Engineer: The target is a DegV family protein from a marine sediment metagenome, and the sequence may be only one domain of it.
Target sequence: MKKVAIVTDTTACIPQEQVERYNIEVVPVELIFEDKAYRDGIDISPAEFYALLRQAKKLPTTSASSPGPYLEAYYKASQRAKSILCITEPSKFSAMFDSARVAKEMAKATLPNVVIEVLECASAAAGQGLVALAAARASDSGRNLDEIMKTAR
Starting binder, a 67-residue miniprotein: SDEEQKELLEENKELIEELDEAEEKGDVKAAGDLFARLSKSFKGYPKVVFILGIFYFRFPLKMLLSQ

The two are predicted to dock like this:
Amino acid sequence: MKKVAIVTDTTACIPQEQVERYNIEVVPVELIFEDKAYRDGIDISPAEFYALLRQAKKLPTTSASSPGPYLEAYYKASQRAKSILCITEPSKFSAMFDSARVAKEMAKATLPNVVIEVLECASAAAGQGLVALAAARASDSGRNLDEIMKTAR
Amino acid sequence: SDEEQKELLEENKELIEELDEAEEKGDVKAAGDLFARLSKSFKGYPKVVFILGIFYFRFPLKMLLSQ
Repeated sequence: MKKVAIVTDTTACIPQEQVERYNIEVVPVELIFEDKAYRDGIDISPAEFYALLRQAKKLPTTSASSPGPYLEAYYKASQRAKSILCITEPSKFSAMFDSARVAKEMAKATLPNVVIEVLECASAAAGQGLVALAAARASDSGRNLDEIMKTAR
Repeated sequence: SDEEQKELLEENKELIEELDEAEEKGDVKAAGDLFARLSKSFKGYPKVVFILGIFYFRFPLKMLLSQ
């Protein structure tokens, strides 16, 4: 059992091989093109995104995941760790940070013995991914939640 | 406005295609230059720059981690 499990989202841009290697729980972000929602990594690929963007008449937007998917991610992560670190992109780019925090509050009822911390990363995309990977490696080496958070901040 | 967004997309259509092609070819430098130009074009729409970044940054991170 790891000391800390890592939860993040598809905006972290972490390759699937690394997600599987470290058992990172990943929540999909939603992209809105012309009022249709696409779950990143499930409903849309990079090539499909560029094709849609070239044909679009309106700029796309994001829709943050609701707290439900984050709560499910915390539940799954709790089966292998007593502490969970959730890493999100800056809140100025999406509501993912808020959704993750609401899910943390919801988890108090169902996961009362699990410590959940939600960290808003200073960087999005690849920077968020590198922070999440560093946190995962630190957990594998035996570092605890407090130690990991000090280096991730 | 809707008209401003439509014009901005049309103006940048070729750059978007070039970015997609640069990524398919594995041309890290070209993709980076194209992404930077697109980011400047869409600076009035930070959520669009963020969305472009989601797909773009996966490219160089994948290349770095495949070593």
Every structure and every effect on binding discussed here is a reasonable guess from a structure prediction model, not a laboratory measurement.
The first design carries Phe42Val + Phe50Ala. In the starting binder, Phe42 on helix 2 packs against the target's Leu59, while Phe50 on helix 3 sits among the target's Thr11, Thr62, Glu89, Phe93 and Ala124. If I introduce both mutations, does predicted binding go down?

Analyst: Yes, it is predicted to drop, plainly though not drastically. The model no longer places the binder with confidence, so there are no new contacts to read. Both mutations trade a large aromatic side chain for a smaller one, and lost greasy surface is the likely reason. The pair can't tell us which loss matters more. The starting binder remains the best design so far.

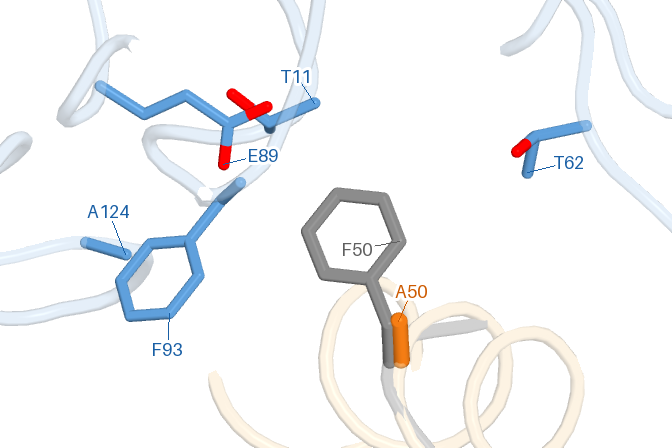
Close-up of Phe50Ala, with the old side chain in gray, the new one in orange and the target's Thr11, Thr62, Glu89, Phe93 and Ala124 in blue. Only one of the repeated predictions is pictured each time, with dashes for its possible hydrogen bonds; the text counts only contacts that most of the models share.

Engineer: Next is Phe55Pro, on the starting binder again. Phe55 is on helix 3 and packs against Leu31, Pro46 and Phe49 of the target. Is this mutation likely to be harmful to binding?

Analyst: Yes, likely harmful, and by a wide margin in the predictions. The binder's placement on the target becomes uncertain. Proline fits poorly inside a helix and also lacks the aromatic ring, so both the helix and the greasy contact probably suffer. The starting binder stays the best design so far.

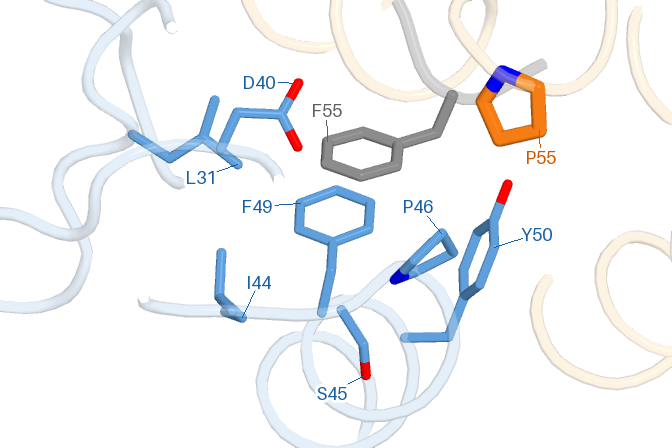
Close-up of Phe55Pro in the binder, with the target's Leu31, Pro46, Phe49 and neighboring residues.

Engineer: Same position, different chemistry: Phe55Asp. The phenylalanine being replaced has the same three partners, the target's Leu31, Pro46 and Phe49. Can you tell me whether binding to the target gets worse or better with this variant?

Analyst: Worse, most likely. The predicted loss is clear, but smaller than with proline. Again the model settles on no reliable placement. Aspartate is small and charged, and it would have to sit where a ring met mostly greasy target residues, which is the probable problem. Nothing is carried forward.

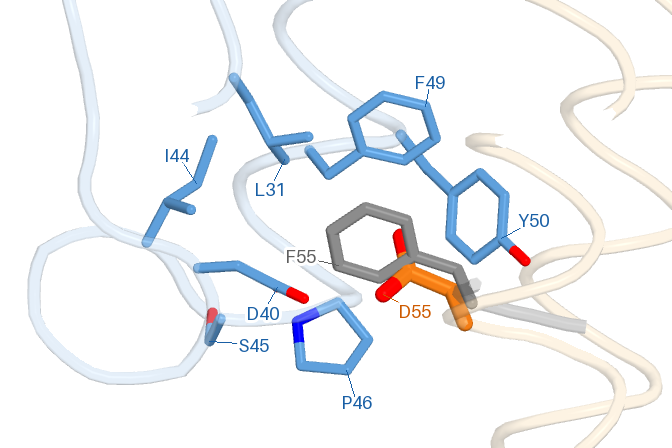
Close-up of Phe55Asp in the binder, with the target's Leu31, Asp40, Pro46, Phe49 and neighboring residues.

Engineer: Now helix 1. Glu17 in the starting binder packs against the target's Arg54. If I introduce Glu17Arg, reversing the charge, does predicted binding go down?

Analyst: No, it is expected to hold steady. Arg17 still packs against the target's Arg54. Nearby, the binder's Asp20 loses its salt bridge to that same Arg54, while the binder's Leu65 picks up a contact with the target's Gln18. Two positive charges side by side should be unfavorable, but the long arginine side chain keeps its packing, which may offset that. The best design so far is unchanged.

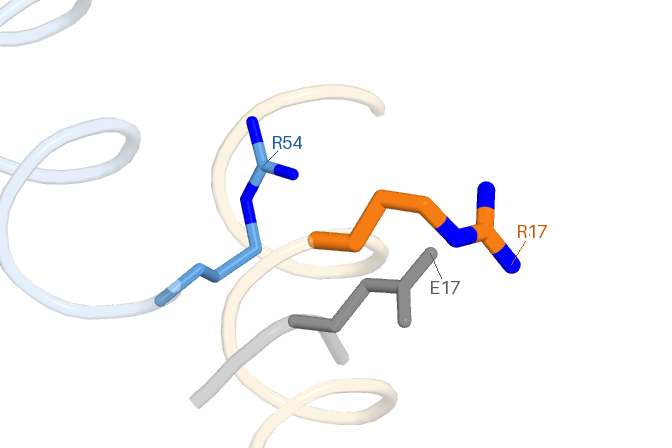
Close-up of Glu17Arg in the binder, with the target's Arg54.

Engineer: One turn back along helix 1 is Ile16, which packs against Tyr50, Leu53 and Arg54 of the target. Is Ile16His likely to be harmful to binding?

Analyst: Yes, likely very harmful. The predicted complex loses its definition, so no contact of His16 can be trusted. Histidine is more polar than isoleucine, and the likely cost is weaker greasy packing beside the target's Tyr50 and Leu53. The starting binder is still the one to build on.

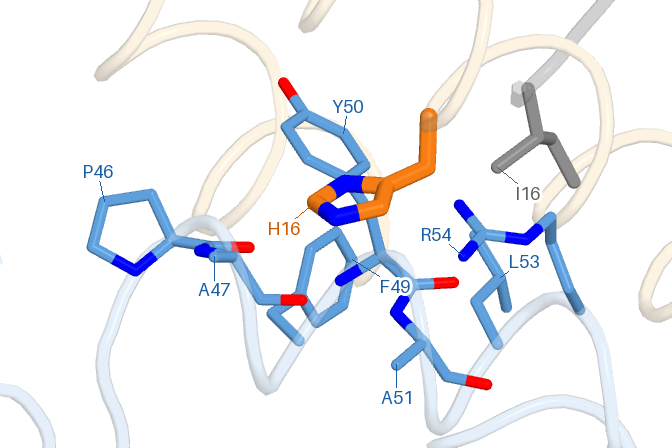
Close-up of Ile16His in the binder, laid onto the earlier design's pose, with the target's Tyr50, Leu53, Arg54 and neighboring residues.

Engineer: The next design pairs Gln5Tyr + Ile51Met. Gln5, on helix 1, hydrogen-bonds through its side chain to the backbone of the target's Leu59 and also packs against that residue. Ile51, on helix 3, packs against the target's Leu31, Phe49, Pro60, Thr61 and Thr62. Can you tell me whether binding gets worse or better?

Analyst: Worse, most likely, and by a large amount. The model can't commit to a binding position. Tyrosine is much bulkier than glutamine, and methionine is longer and more flexible than isoleucine, so either could disturb a close fit. Because the two mutations arrive together, the blame can't be assigned. The best design so far does not change.

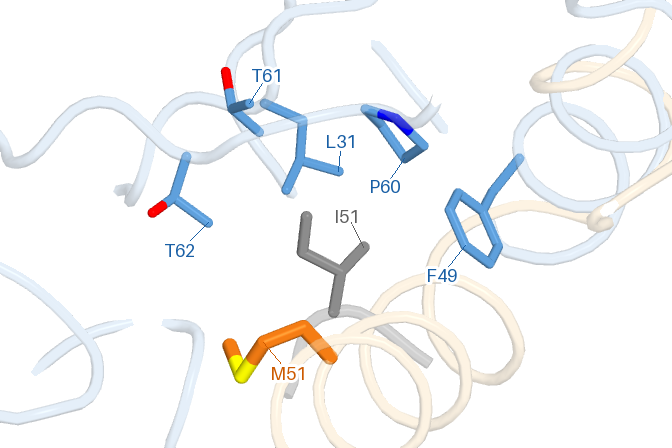
Close-up of Ile51Met in the binder, laid onto the earlier design's pose, with the target's Leu31, Phe49, Pro60, Thr61 and Thr62.

Engineer: Another pair, at the start of helix 3: Lys47Phe + Val48Tyr. Lys47 only grazes the target's Thr62 and Phe93, and Val48 packs against the target's Leu59. If I introduce both, does predicted binding go down?

Analyst: Yes, it is predicted to drop sharply. No dependable arrangement of the two proteins emerges. Two large aromatic side chains now stand where a lysine and a small valine were, and crowding is a plausible cause. The result doesn't separate the two positions. The starting binder remains the reference.

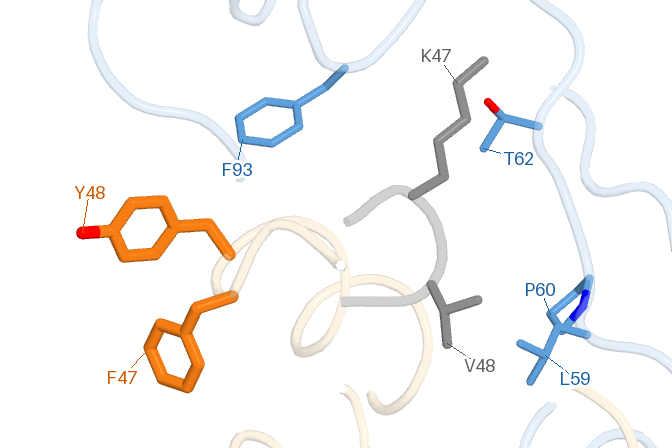
Close-up of Val48Tyr and Lys47Phe in the binder, laid onto the earlier design's pose, with the target's Leu59, Pro60, Thr62 and Phe93.

Engineer: Phe57, also on helix 3, packs against the target's Ala126. Is Phe57Gly, which removes the side chain altogether, likely to be harmful to binding?

Analyst: No, likely neutral. Gly57 only brushes the target's Cys13 and Ala126. Elsewhere, the binder's Phe55 gains a contact with the target's Asp40 and its Leu65 gains one with Gln18, while its Phe50 gives up Ala124. These small gains may make up for the missing ring. With no predicted improvement, the mutation is not kept.

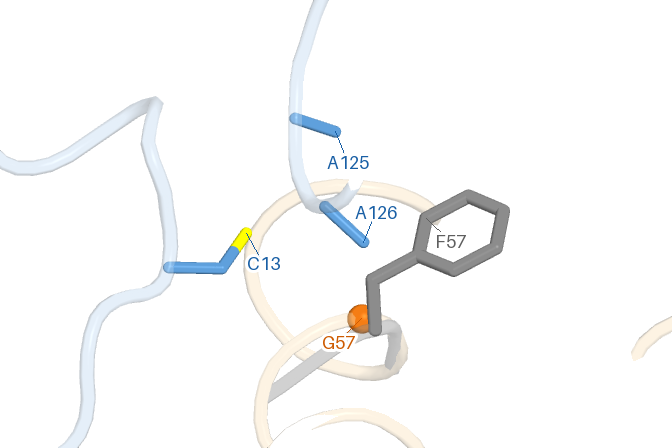
Close-up of Phe57Gly in the binder, with the target's Cys13, Ala125 and Ala126.

Engineer: Leu52 on helix 3 packs against the target's Phe49. Can you tell me whether binding gets worse or better with the Leu52Ile variant?

Analyst: Most likely neither. Ile52 still packs against the target's Phe49 and adds Leu53. Leucine and isoleucine are equally greasy and equal in size, so a small effect is unsurprising. The starting binder is still the best design so far.

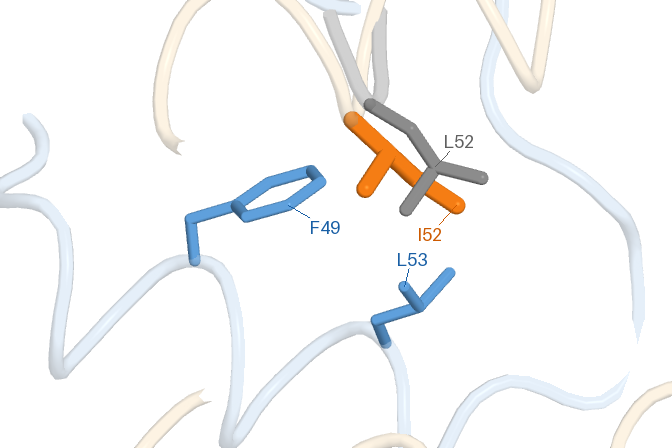
Close-up of Leu52Ile in the binder, with the target's Phe49 and Leu53.

Engineer: Then a pair across two helices: Ile16Pro + Phe50Leu. Ile16 packs against the target's Tyr50, Leu53 and Arg54. Phe50 contacts the target's Thr11, Thr62, Glu89, Phe93 and Ala124. If I introduce both, does predicted binding go down?

Analyst: Yes, it is predicted to fall a long way, and the model loses track of where the binder sits. A proline within helix 1 is the more obvious suspect, since it tends to disrupt helices. Still, the effect of Phe50Leu can't be read from this combination. Nothing moves forward.

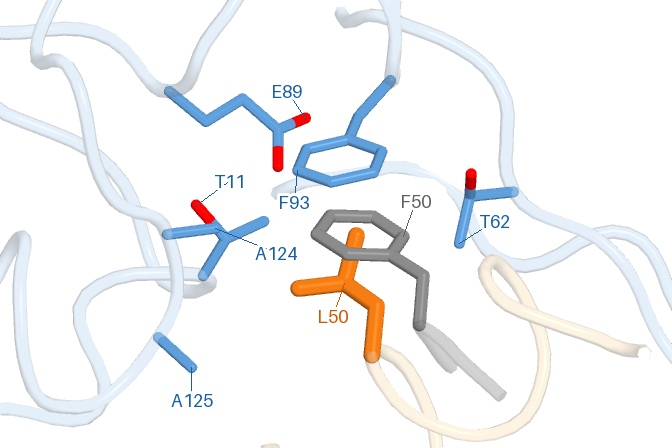
Close-up of Phe50Leu in the binder, with the target's Thr11, Thr62, Glu89, Phe93, Ala124 and Ala125.

Engineer: Back to Ile16 alone, with the same contacts to the target's Tyr50, Leu53 and Arg54. Is Ile16Asn likely to be harmful to binding?

Analyst: Yes, likely very harmful, with no trustworthy placement on the target. Asparagine is polar and can't replace isoleucine's greasy packing, the same probable weakness as with histidine here. The best design so far is still the starting binder.

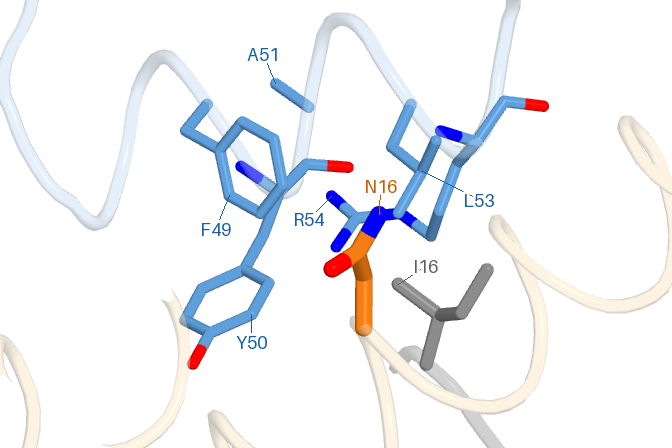
Close-up of Ile16Asn in the binder, laid onto the earlier design's pose, with the target's Tyr50, Leu53, Arg54 and neighboring residues.

Engineer: Tyr56 on helix 3 lies at the margin, with only a slight touch on the target's Tyr50. Can you tell me whether binding gets worse or better with Tyr56Trp?

Analyst: Most likely neither. Trp56 makes the same slight touch on the target's Tyr50. One large aromatic replaces another where little contact is at stake, which probably explains the flat result. The mutation is not carried forward.

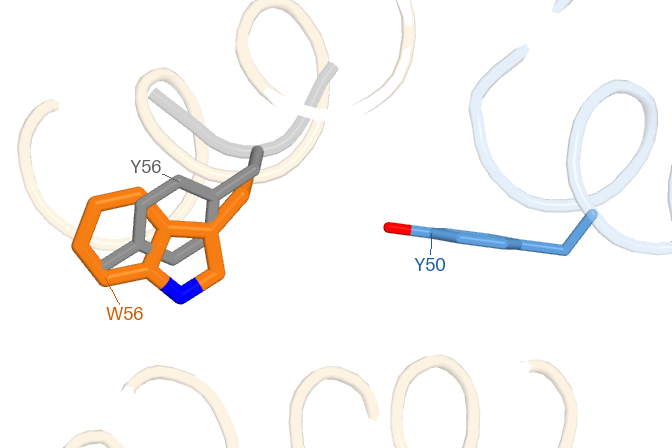
Close-up of Tyr56Trp in the binder, with the target's Tyr50.

Engineer: The next design joins Glu17Gln + Leu61Met. Glu17 packs against the target's Arg54, and Leu61, toward the end of helix 3, packs against the target's Cys13 and Pro15. If I introduce both, does predicted binding go down?

Analyst: No, it is predicted to go up, by a clear margin. Gln17 keeps its packing on the target's Arg54 and adds a hydrogen bond to it. Met61 keeps Pro15, leaves Cys13, and reaches the target's Ala126, Gly129 and Leu130. Around them, the binder's Phe55 gains Asp40, Phe57 gains Cys13 and Lys62 gains Pro15. Methionine's long, flexible side chain may help it reach more greasy surface, but the two mutations were not separated, so neither earns the credit alone. This design becomes the best so far, and both mutations are kept.

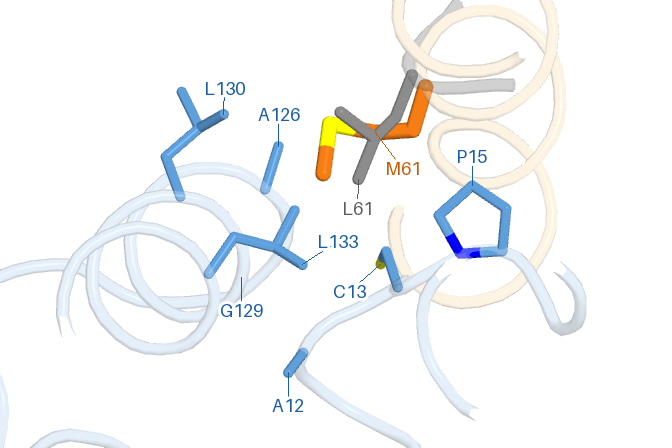
Close-up of Leu61Met in the binder, with the target's Cys13, Pro15, Ala126, Gly129, Leu130 and neighboring residues.

Engineer: In this new best design, Phe57 packs against the target's Cys13 and Ala126. Is Phe57Val likely to be harmful to binding?

Analyst: Yes, likely harmful, to a clear but not extreme degree. Val57 keeps Cys13 and loses Ala126. The binder's Phe55 also loses the target's Asp40 and Ser45, and its Met61 loses Leu130. A smaller side chain could account for some of this, yet glycine at the same position looked neutral in the starting binder. The contacts don't resolve that difference, though the surroundings had changed by now. The design with Gln17 and Met61 stays the best.

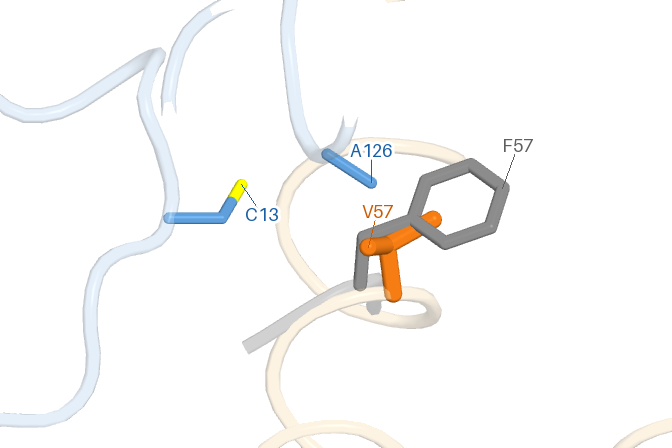
Close-up of Phe57Val in the binder, with the target's Cys13 and Ala126.

Engineer: Near the end of helix 3, Leu65 packs against the target's Pro15 and Gln18. Can you tell me whether binding gets worse or better with Leu65Phe added to the best design so far?

Analyst: Better, most likely, and plainly so. Phe65 keeps both partners and adds the target's Leu133. The binder's Met61 regains Cys13, while Phe57 swaps Cys13 for Ala125 and Lys62 lets go of Pro15. The larger aromatic side chain probably covers more greasy surface. Since this mutation was made alone, the predicted gain belongs to it. It joins Gln17 and Met61 in the new best design.

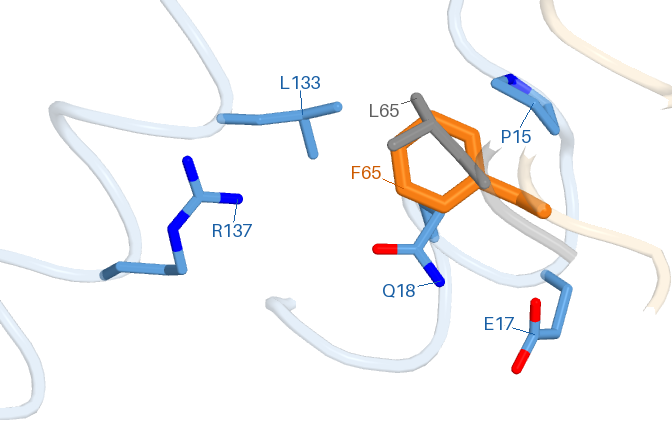
Close-up of Leu65Phe in the binder, with the target's Pro15, Gln18, Leu133 and neighboring residues.

Engineer: Arg58 on helix 3 does several jobs. Its side chain hydrogen-bonds to the backbone of the target's Thr10, forms a salt bridge with Asp40 and packs against Cys13. If I introduce Arg58Lys, does predicted binding go down?

Analyst: No, it is predicted to go up, and by a large amount. Lys58 keeps the hydrogen bond, the salt bridge and the Cys13 contact, and also packs against the target's Pro46. The binder's Phe57 recovers Cys13. Lysine preserves the positive charge, and its slimmer end may fit better here, but these modest contact changes don't fully explain so large a gain. Lys58 is carried forward in the new best design.

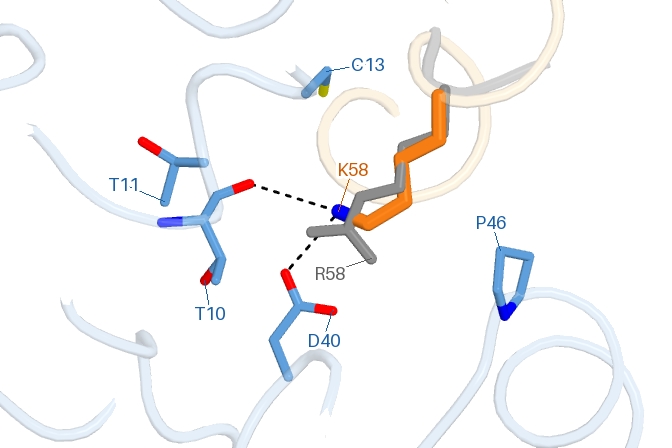
Close-up of Arg58Lys in the binder, with the target's Thr10, Thr11, Cys13, Asp40 and Pro46.

Engineer: Val48, at the start of helix 3, still packs against the target's Leu59. Is Val48Ala likely to be harmful to binding?

Analyst: No, likely neutral. Ala48 still packs against the target's Leu59, although the binder's Leu52 loses Phe49. Alanine is smaller but still nonpolar, which may be enough at this spot. The best design so far keeps its valine.

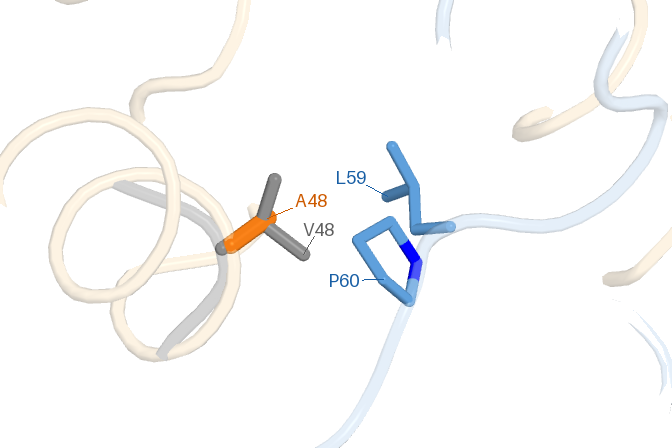
Close-up of Val48Ala in the binder, with the target's Leu59 and Pro60.

Engineer: Leu64, near the end of helix 3, makes only marginal contact with the target's Leu130. Can you tell me whether binding gets worse or better with Leu64Asp?

Analyst: Worse, most likely, and by a large amount. Asp64 has no lasting contact with the target. The binder's Lys58 loses its hydrogen bond to the backbone of Thr10, while its Phe50 gains Thr62. Putting a negative charge in place of a greasy side chain is probably unfavorable, but so few contact changes don't account for the size of the drop. The mutation is dropped.

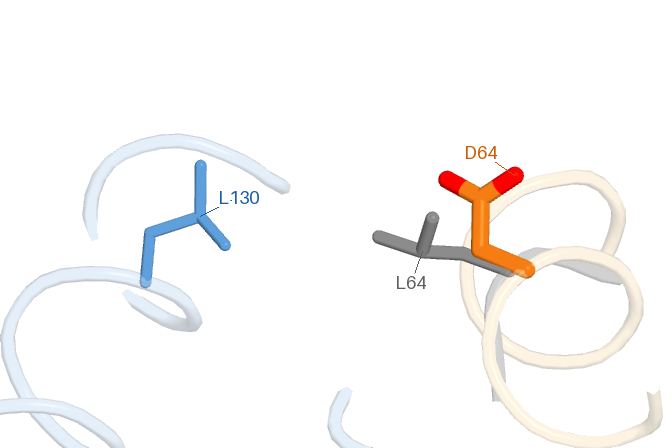
Close-up of Leu64Asp in the binder, with the target's Leu130.

Engineer: Which design finishes as the overall best, and what does it contain?

Analyst: The one that added Arg58Lys. It carries Glu17Gln + Leu61Met + Leu65Phe + Arg58Lys, and it is predicted to bind far better than the starting binder, with a confidently modelled interface.
Final binder sequence: SDEEQKELLEENKELIQELDEAEEKGDVKAAGDLFARLSKSFKGYPKVVFILGIFYFKFPMKMLFSQ

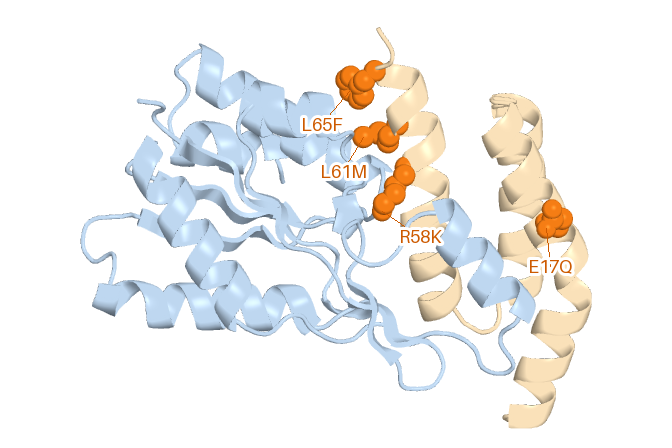
The whole final complex, with the target in pale blue, the binder in pale orange and the side chains that differ from the start as orange spheres.

Engineer: So what does this target want from a binder?

Analyst: The predictions favor a mostly greasy helix 3 lying against the target, supported by helix 1. At position 55, they favor phenylalanine, which meets the target's Leu31, Pro46 and Phe49; proline and aspartate both look harmful. At position 16, they favor isoleucine beside the target's Tyr50 and Leu53; histidine and asparagine each look very costly, and proline fared badly in a pair.

Toward the end of helix 3, phenylalanine at 65 is favored on its own evidence, next to the target's Pro15, Gln18 and Leu133. Methionine at 61 and glutamine at 17 are favored only as a pair. Position 17 by itself seems tolerant, since arginine there changed little. Position 58 calls for a positive charge facing the target's Asp40, with lysine predicted to be much better than arginine.

Some positions are forgiving. Isoleucine can stand in for leucine at 52, tryptophan for tyrosine at 56, and alanine for valine at 48. Position 57 is less settled: glycine looked neutral early on and valine harmful later, so keeping phenylalanine is the cautious choice. Keeping phenylalanine at 42 and 50, glutamine at 5 and isoleucine at 51 is also sensible, though those positions were changed only in pairs.

The main things to avoid are prolines within the helices and polar or charged replacements for greasy side chains at 16, 55 and 64. Position 64 is a useful warning: a residue that hardly meets the target can still matter greatly in the predictions. Adding bulk is not a general remedy either. It is favored at 65, but two large aromatics at 47 and 48 together are predicted to be very harmful.